The target is the putative uncharacterized protein YgeO from Escherichia coli.

Target sequence: MSGNIGANPINNWNLLPLICLLSGCHFYRERFAERGFFYKVPDVLRDYLSAIPLEINEKARYKPGIANYHNIITCGFSTLLPYIRQQPLAMQQRFNLLFPDFVDHIQSPLPLASTLLERITFYAKKNRDELDKISCKWCCD

Starting antibody Fv, numbered sequentially along each chain: VH: EVQLVQSGAEVKKPGSSVKVSCKASGYSFEFNIIHWVRQAPGQGLEWIGEIFTFNDNAKYNQKFKDRATLTVDKSTSTAYMELSSLRSEDTAVYYCARTVPGPFGKLKEVWGQGTLVTVSS VL: DIQMTQSPSSVSASVGDRVTITCKASQSIVGRFAWYQQKPGKSPKLLIYKVGSLQSGVPSRFSDSGSGTDFTLTISSLQPEDFATYFCQQRSSSSVTFGGGTKVEIK

Modelled complex:
């Protein structure tokens, strides 16, 4: 029996946009050290990235582009696609409504380990208010 | 601010092709959904298709799938709609429209001025 | 394909009147829904994206409601600048469909 009910995205619907953001930031960490996107990485993201290092096999699967909101969300949504596609059709159809409309064009999954998803979910829950502010600011930049 | 400027009006013969351009100016072209919509004289709006400029993913109205081709040229911030095997019923104003996500779940959407394509013998 | 049926096709109303436009989908909408305004000789303008979410700069006299197959747009107090044709639109993962339009004429 391989029911991952605690890691199932449906159990954390209100956090899915933040889980998406953090998943994308996971792959974009090296781009934050470069000029252009942020003058200074917010402390909550620095702590997150320090706690969850990018593994060699993950780095091989994805080559980050320019660090910006759209690229980070595109990457993060791609990591959620395998979990979205395991849900009943009605739930799959509603998942895209939680995200910006450009995600309707994202088709290529980027697998993320369920244990990593659990850690990201925990971090999003503990830091929700600060992460919401970052997400809003980056969307408007 | 973003503006979309479309190519000028065209007169075409049946059986030929037309390629309408839609040039974006402003801050960013990379993360746009570009829609193409047409409106025959005195008629409603008909969606032709859309293309996401990030990955060139295009979707088409099934009615146009075999005749329409949507492309983008990122170096010039220009989207193109090509329609082949033209018929008189393809006479219409063709619009491009750009959408990006805005804050708080809203969209930012800008429309081109329209391009009249007249198909006549 | 989801077909969108708008009614009425046209309406004549006076300044200050309440105008209601309906849009019925051939099947339940699971996707993004929108209302557009088009003035003669102009490109369409997005008024509402997702039910209840007015776009920036759209006057508060515009509102909408609905779910499933039945959607409405309401202009609570018609103004002279509201003379236009109005279209509903649904966006799914595979298609975009507009309603046939409703022409609002000011007496």
């Amino acid at each position: 029996m391989s029911g991952n009910i605690g890691a199932n995205p449906i159990n954390n619907w209100n956090l899915l946009p933040l889980i998406c953001l953090l998943s994308g930031c996971h792959f974009y960490r090296e781009r934050f050290a470069e000029r252009g996107f942020f003058y200074k990485v917010p402390d909550v993201l620095r702590d997150y990235l320090s706690a969850i290092p990018l593994e060699i096999n993950e780095k091989a699967r994805y080559k980050p582009g320019i660090a910006n909101y759209h690229n980070i969300i595109t990457c993060g949504f791609s990591t959620l696609l395998p979990y979205i596609r395991q849900q009943p059709l009605a739930m799959q159809q509603r998942f895209n409504l939680l995200f910006p409309d450009f995600v309707d064009h994202i088709q290529s999954p980027l697998p993320l380990a369920s244990t990593l998803l659990e850690r990201i979910t925990f971090y999003a829950k503990k830091n929700r208010d600060e992460l919401d502010k970052i997400s809003c600011k980056w969307c408007c930049d | 601010e973003v503006q979309l400027v479309q190519s000028g009006a065209e007169v075409k013969k049946p059986g030929s092709s037309v390629k309408v351009s839609c040039k974006a100016s402003g801050y960013s072209f990379e993360f746009n959904i570009i829609h193409w919509v047409r409106q025959a004289p005195g008629q409603g709006l008909e969606w032709i298709g859309e293309i996401f400029t990030f990955n060139d993913n295009a979707k088409y109205n099934q009615k146009f799938k075999d005749r329409a081709t949507l492309t983008v040229d990122k170096s010039t911030s220009t989207a193109y709609m090509e329609l082949s095997s033209l018929r008189s019923e393809d006479t219409a104003v063709y619009y491009c429209a750009r959408t990006v996500p805005g804050p708080f779940g809203k969209l930012k959407e800008v429309w081109g001025q329209g391009t009249l394509v007249t198909v006549s013998s | 394909d989801i077909q969108m049926t708008q009614s009425p096709s046209s309406v004549s109303a006076s300044v200050g009147d309440r105008v209601t436009i309906t849009c019925k989908a051939s099947q339940s909408i699971v996707g993004r829904f929108a209302w557009y305004q088009q003035k003669p000789g102009k490109s369409p303008k997005l008024l509402i994206y997702k039910v209840g979410s007015l776009q920036s700069g759209v006057p508060s006299r515009f509102s909408d409601s609905g779910s499933g197959t039945d959607f409405t747009l309401t202009i609570s107090s018609l103004q002279p600048e509201d003379f236009a044709t109005y279209f509903c639109q649904q966006r799914s993962s595979s298609s975009v469909t507009f309603g046939g339009g409703t022409k609002v004429e000011i007496k």

All structures and changes in binding described here are computed predictions, with no measurements behind them.

## Mutant 1

Heavy-chain F52I and P103M are combined with light-chain R32A. The starting design is the first reference, the design to beat, and its placement on the target is too uncertain to assign contacts. The mutant is expected to be a weaker binder. Its placement is also uncertain, so contacts cannot explain the loss.

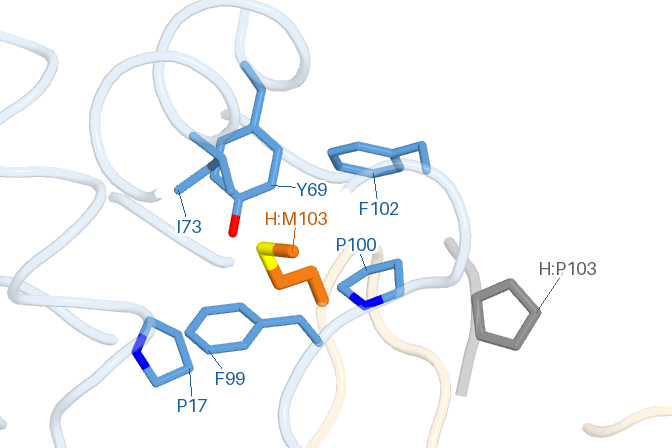
Heavy-chain P103M near target Tyr69, Phe99 and Phe102, with the old binder overlaid on the new pose, the old side chain gray, the new one orange and the target blue. In every panel, a dashed line is a polar contact in that particular model; the description keeps to bonds found in a majority of the models.

## Mutant 2

Heavy-chain F52K and N57H accompany light-chain V30Y, again at positions with unknown contacts. A weaker binder is expected. Neither design has a reliable pose from which to infer a cause.

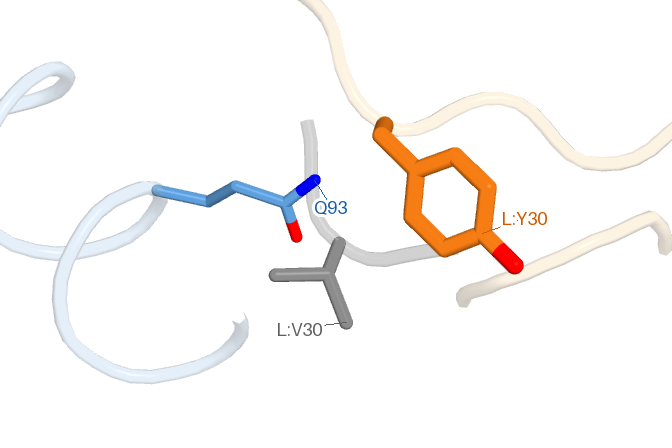
Light-chain V30Y beside target Gln93.

## Mutant 3

Heavy-chain I33L and P103Y join light-chain R32K, replacing residues whose contacts are likewise unknown. This mutant is expected to be a stronger binder and becomes the reference.

A defined interface now appears. Heavy-chain Leu33 rests against target Asp101 and His105, and Tyr103 in CDR-H3 lies against target Ser135, Cys136 and Cys139. Light-chain Lys32 meets target Leu97, hydrogen-bonds to the Phe99 backbone and forms a salt bridge with Asp101. Lysine plausibly suits this spot by offering both a nonpolar stem and a positive tip, but no single mutation can take the credit.

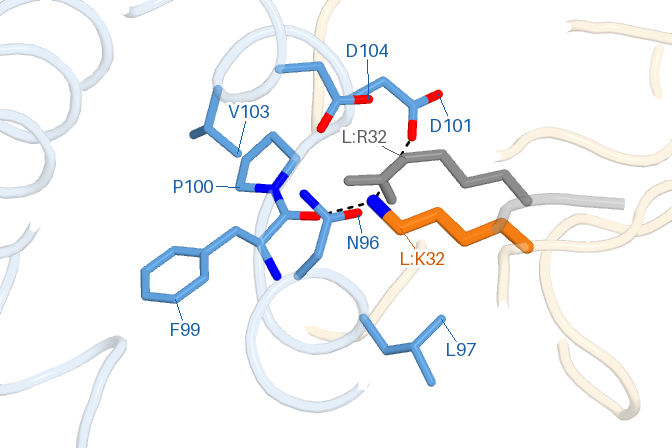
Light-chain R32K with target Leu97, Phe99 and Asp101.

## Mutant 4

The mutations are heavy-chain V100A and Y103L with light-chain R91E. The valine grazes target His70, the tyrosine covers the patch around target Cys136, and the arginine pairs with target Asp101. The result is expected to be a much weaker binder, and it lacks a reliable pose. Repulsion between the new glutamate and target Asp101 is a likely contributor, though the two smaller side chains may also matter.

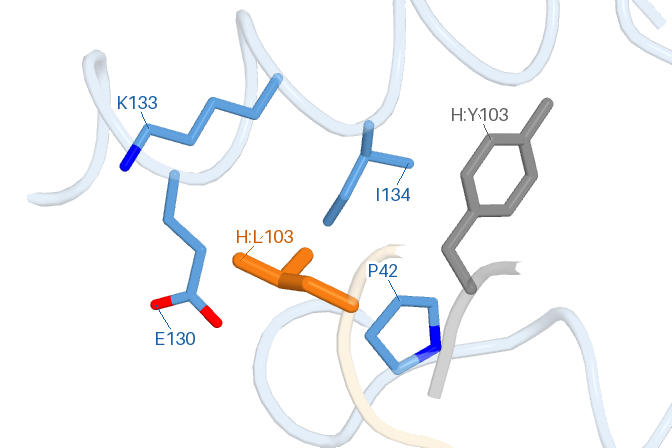
Heavy-chain Y103L near target Pro42, Lys133 and Ile134, with the old binder overlaid on the new pose.

## Mutant 5

Heavy-chain F54K replaces a CDR-H2 phenylalanine that only brushes target Asn71 and Thr74. Predicted binding is about the same, and the mutation is not kept. The lysine hydrogen-bonds to target Asn71 and lies against Thr74. However, the pose shifts and heavy-chain Pro101 leaves target Pro100 and Phe102, so gains and losses may cancel.

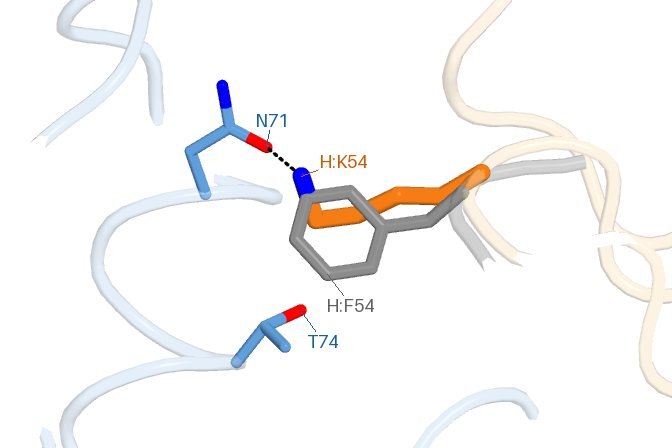
Heavy-chain F54K beside target Asn71 and Thr74.

## Mutant 6

Heavy-chain P101F comes with light-chain K50E and R91N. The CDR-H3 proline sits against target His70, Pro100 and Phe102, the lysine hydrogen-bonds to the target Leu97 backbone, and the arginine pairs with target Asp101. With some doubt, this is expected to be a weaker binder.

The phenylalanine reaches further, to target Tyr69, Ile73 and Phe99 among others. But the glutamate loses the backbone bond, and the asparagine offers target Asp101 only a neutral hydrogen bond. Extra packing may not repay the lost charge pairing.

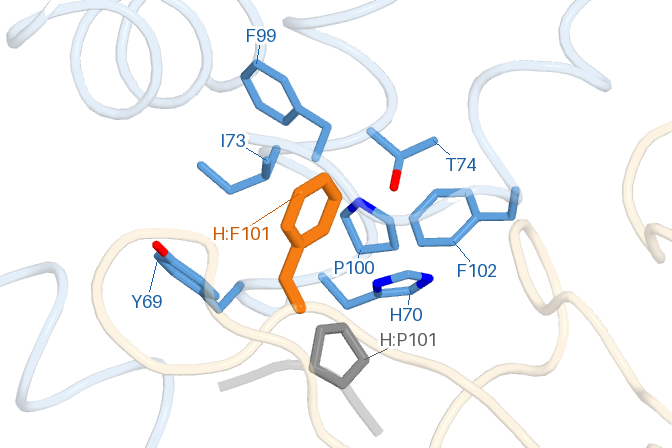
Heavy-chain P101F among target Tyr69, His70, Pro100 and Phe102.

## Mutant 7

Heavy-chain A58T and Y103F are made with light-chain K32R. The alanine skims target His105, the tyrosine covers the target's cysteine patch, and the lysine engages target Leu97, Phe99 and Asp101. A comparable binder is expected, so the reference stays.

In a shifted pose, the phenylalanine meets target Phe37, Phe38 and Trp138, while the arginine forms its salt bridge with target Asp104. The threonine still only skims target His105. Contacts seem to be exchanged without net gain.

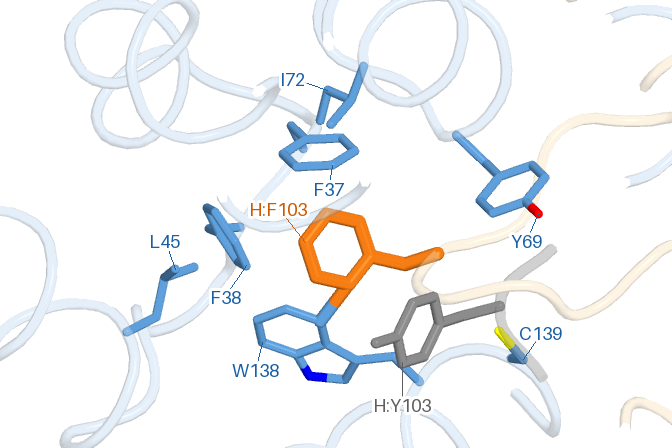
Heavy-chain Y103F near target Phe37, Phe38 and Trp138, with the old binder overlaid on the new pose.

## Mutant 8

This mutant carries heavy-chain L33N and A58H plus light-chain Y49K. The leucine rests on target Asp101 and His105, the alanine skims that histidine, and the framework tyrosine hydrogen-bonds to that aspartate. It is expected to be a far weaker binder and cannot be placed reliably. Disturbing several contacts around the same target residues may be responsible.

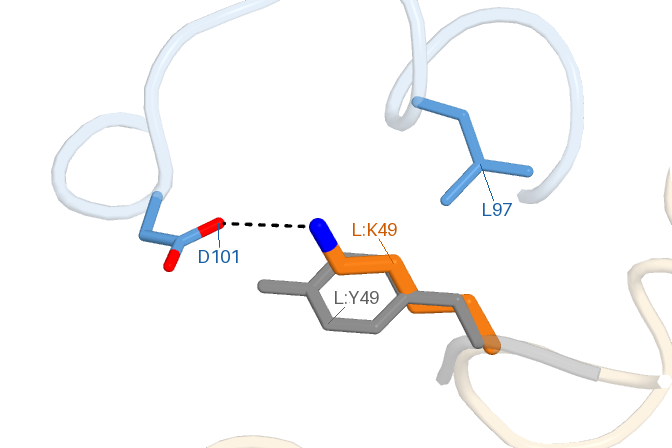
Light-chain Y49K near target Leu97 and Asp101, with the old binder overlaid on the new pose.

## Mutant 9

Heavy-chain E30M changes a CDR-H1 glutamate in marginal contact with target Ile66. This alone is expected to give a much weaker binder, with no dependable pose. So slight a contact does not explain so large a loss.

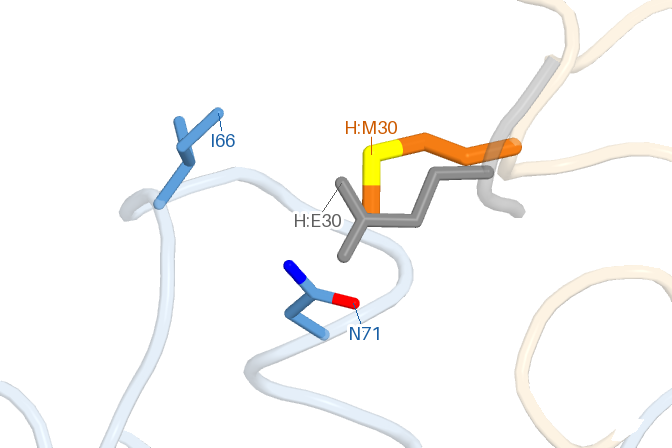
Heavy-chain E30M with target Ile66 and Asn71.

## Mutant 10

Light-chain K32Y replaces the CDR-L1 lysine that engages target Leu97, Phe99 and Asp101. The prediction is a weaker binder, and its placement is uncertain. Tyrosine is bulky and uncharged, so it probably cannot stand in for the salt bridge to target Asp101.

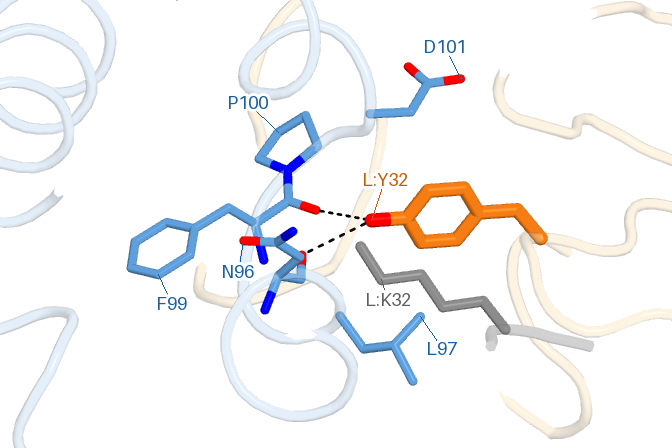
Light-chain K32Y with target Leu97, Phe99 and Asp101.

## Mutant 11

Heavy-chain N57Q and P101V accompany light-chain G31W. The asparagine hydrogen-bonds to target His105 and Gln107, the proline sits against target His70, Pro100 and Phe102, and the glycine grazes target Leu97. A much weaker binder is expected, and no clear pose emerges. Replacing proline and glycine could reshape their loops, but the effects cannot be separated.

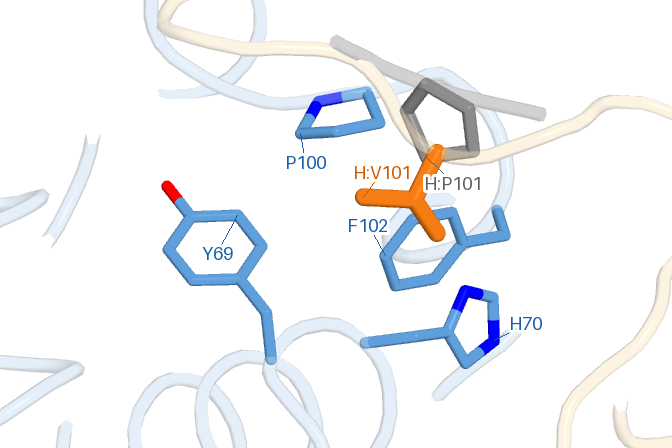
Heavy-chain P101V near target His70, Pro100 and Phe102.

## Mutant 12

Heavy-chain G102P alters a CDR-H3 glycine that just reaches target Cys139. The mutant is expected to be a far weaker binder and has no settled pose. Glycine permits backbone angles that proline forbids, so the likely cause is a change in loop shape.

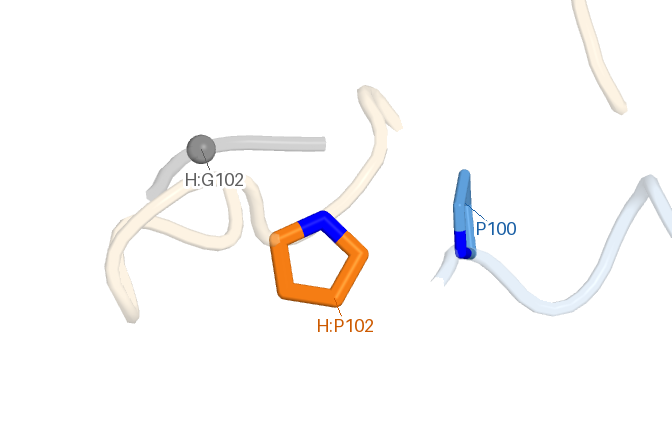
Heavy-chain G102P near target Pro100, with the old binder overlaid on the new pose.

## Mutant 13

Heavy-chain F54Y and Y103P are combined with light-chain K32R. The phenylalanine brushes target Asn71 and Thr74, the tyrosine covers the target's cysteine patch, and the lysine pairs with target Asp101. Together the mutations are expected to make a much weaker binder. There is no trustworthy pose to explain this, and the loss cannot be assigned to any one of them.

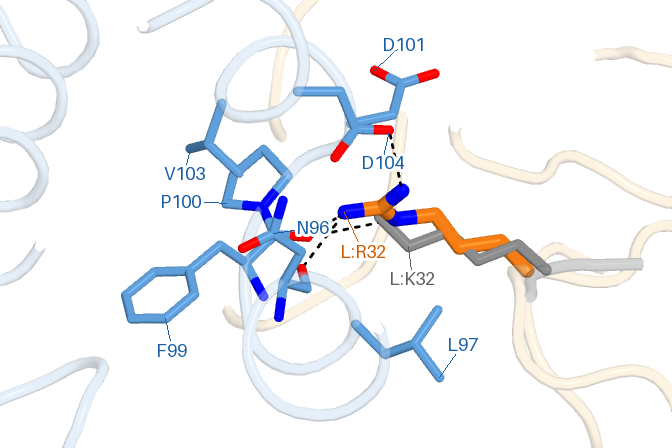
Light-chain K32R with target Phe99, Asp101 and Asp104.

## Mutant 14

Heavy-chain N57I joins light-chain V30A and K32L. The asparagine bonds to target His105 and Gln107, the valine leans on target Gln93, and the lysine pairs with target Asp101. This is expected to be a far weaker binder, with an unreliable pose. Isoleucine and leucine side chains can form neither hydrogen bonds nor salt bridges, which probably makes them poor partners for this polar surface.

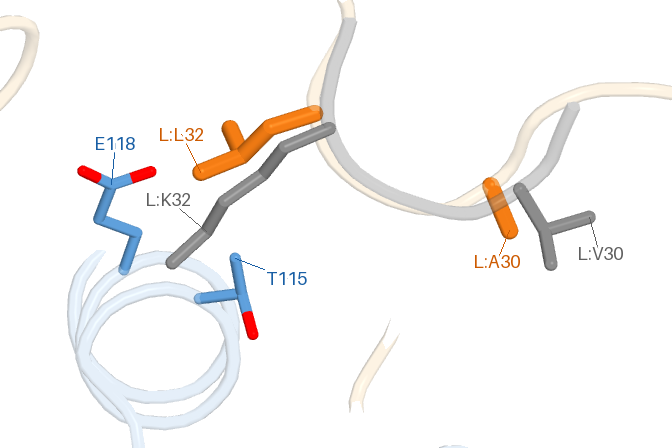
Light-chain K32L and V30A with target Thr115 and Glu118, the old binder overlaid on the new pose.

## Mutant 15

The heavy chain receives F54K, N57S and L107K. The phenylalanine brushes target Asn71 and Thr74, the asparagine bonds to target His105 and Gln107, and the CDR-H3 leucine has no consistent target contact. The mutant is expected to be a much stronger binder and becomes the reference.

Heavy-chain Lys54 hydrogen-bonds to target Asn71, the serine keeps the bonds to target His105, and heavy-chain Lys107 adds a salt bridge to target Asp101. F54K alone made little difference, so the gain probably needs at least one of the other mutations. The new salt bridge is an attractive explanation, although it is not tested separately.

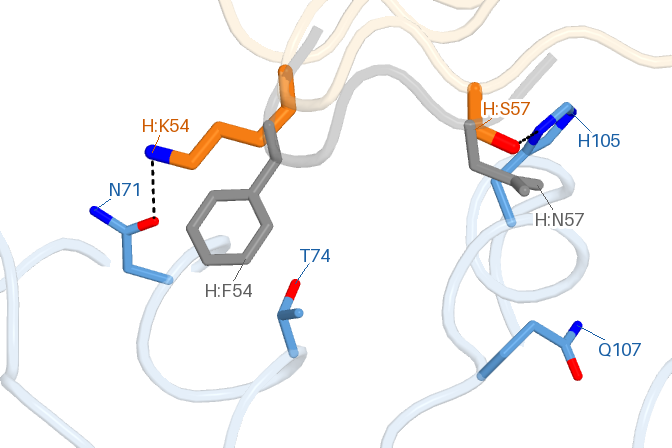
Heavy-chain N57S and F54K with target Asn71, Thr74, His105 and Gln107.

## Mutant 16

Heavy-chain N32E changes a CDR-H1 residue with no lasting target contact. A weaker binder is expected. The glutamate finds no steady partner either, but heavy-chain Glu50 now lies close to target Asp104, and heavy-chain Tyr103 loses target Cys139. The cost may be indirect, arising from like charges near an acidic surface.

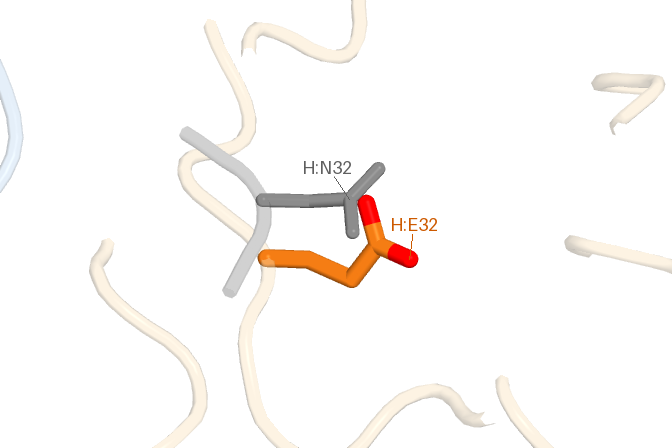
Heavy-chain N32E, with no target residue close enough to show.

## Mutant 17

The heavy-chain mutations are F31Q, S57L and K59S. The phenylalanine nestles against target His70, Asn71 and Phe102, the serine bonds to target His105, and the lysine lies along target Asp104 and His105. The combination is expected to be a much weaker binder.

The glutamine holds only target His70, the leucine loses the side-chain bond to target His105, and the new serine hardly reaches that histidine. Heavy-chain Glu50 again approaches target Asp104. Lost packing and a poorer charge balance may both contribute.

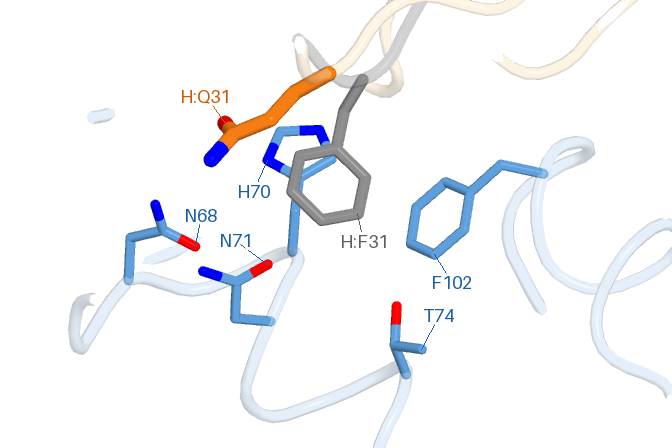
Heavy-chain F31Q among target His70, Asn71 and Phe102.

## Mutant 18

Light-chain S92T modifies a CDR-L3 serine that grazes target Asp104. Predicted binding is essentially unchanged, and the reference stays. Threonine makes the same glancing contact, so its added methyl group apparently has little to do.

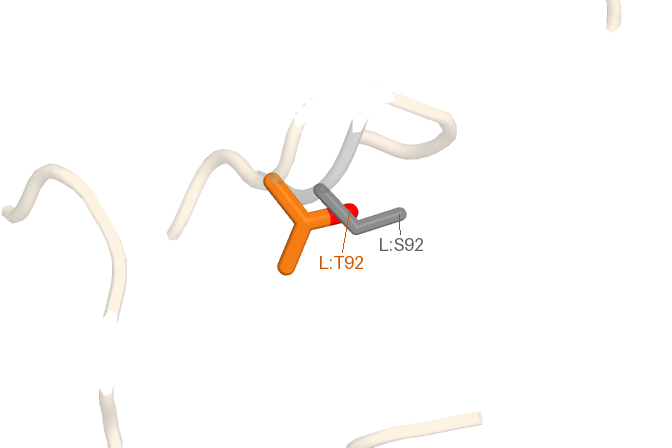
Light-chain S92T, with no target residue near enough to draw.

## Mutant 19

Heavy-chain Y103P replaces the tyrosine now resting on target Ser135 and Cys139. The mutant is expected to be a stronger binder and becomes the reference.

The proline lies against target Cys136 and Cys139, and neighbouring heavy-chain Phe104 gains contact with target Leu18. Proline may hold CDR-H3 in a shape that suits this interface. Any such benefit seems to depend on context, since the starting design and mutant 13 carry the same proline without a reliable pose.

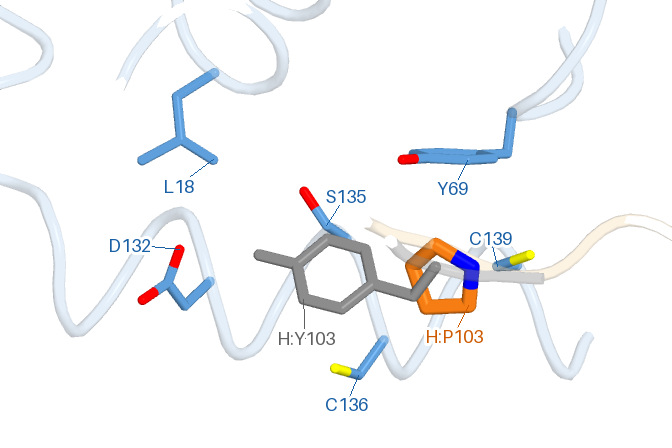
Heavy-chain Y103P with target Leu18, Ser135, Cys136 and Cys139.

## What the predictions favor

The best design overall is mutant 19: VH: EVQLVQSGAEVKKPGSSVKVSCKASGYSFEFNLIHWVRQAPGQGLEWIGEIFTKNDSAKYNQKFKDRATLTVDKSTSTAYMELSSLRSEDTAVYYCARTVPGPFGKKKEVWGQGTLVTVSS VL: DIQMTQSPSSVSASVGDRVTITCKASQSIVGKFAWYQQKPGKSPKLLIYKVGSLQSGVPSRFSDSGSGTDFTLTISSLQPEDFATYFCQQRSSSSVTFGGGTKVEIK

It retains heavy-chain I33L, F54K, N57S and L107K and light-chain R32K, while heavy-chain position 103 has returned to proline. Its interface is confidently modelled, and it is expected to be a much stronger binder than the starting design.

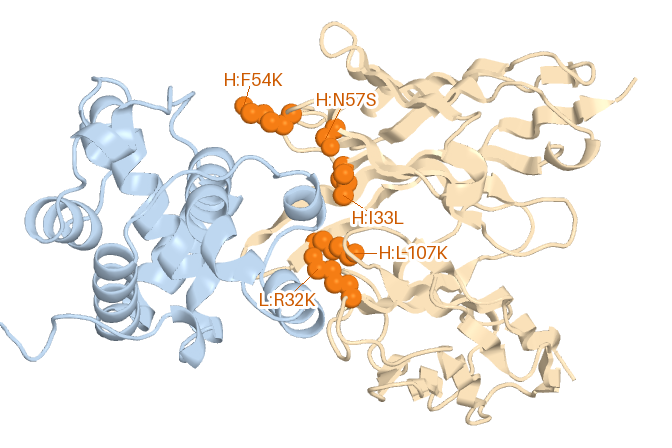
The final complex, with the target pale blue, the binder pale orange and side chains that differ from the start as orange spheres.

The predictions favor positive side chains around target Asp101, supplied by heavy-chain Lys107 and light-chain Lys32 and Arg91, the last also pairing with target Asp104. At target His105 they favor packing from heavy-chain Leu33, Phe52 and Lys59, alongside hydrogen bonds from heavy-chain Glu50, Asn55 and Ser57.

Nonpolar rings provide much of the remaining contact. Heavy-chain Phe31 and Pro101 cover target His70 and Phe102, while heavy-chain Pro103 and Phe104 cover the region around target Cys136 and Leu18. Heavy-chain position 54 and light-chain position 92 accept the single mutations tried with little predicted effect.

The predictions argue against removing positive charge near target Asp101 and Asp104, adding an acid at heavy-chain position 32, or replacing heavy-chain Gly102 with proline. Nonpolar residues at heavy-chain position 57 also fare poorly, though they are tested only in combinations. Heavy-chain Glu30 is best kept, even though its contacts do not reveal why.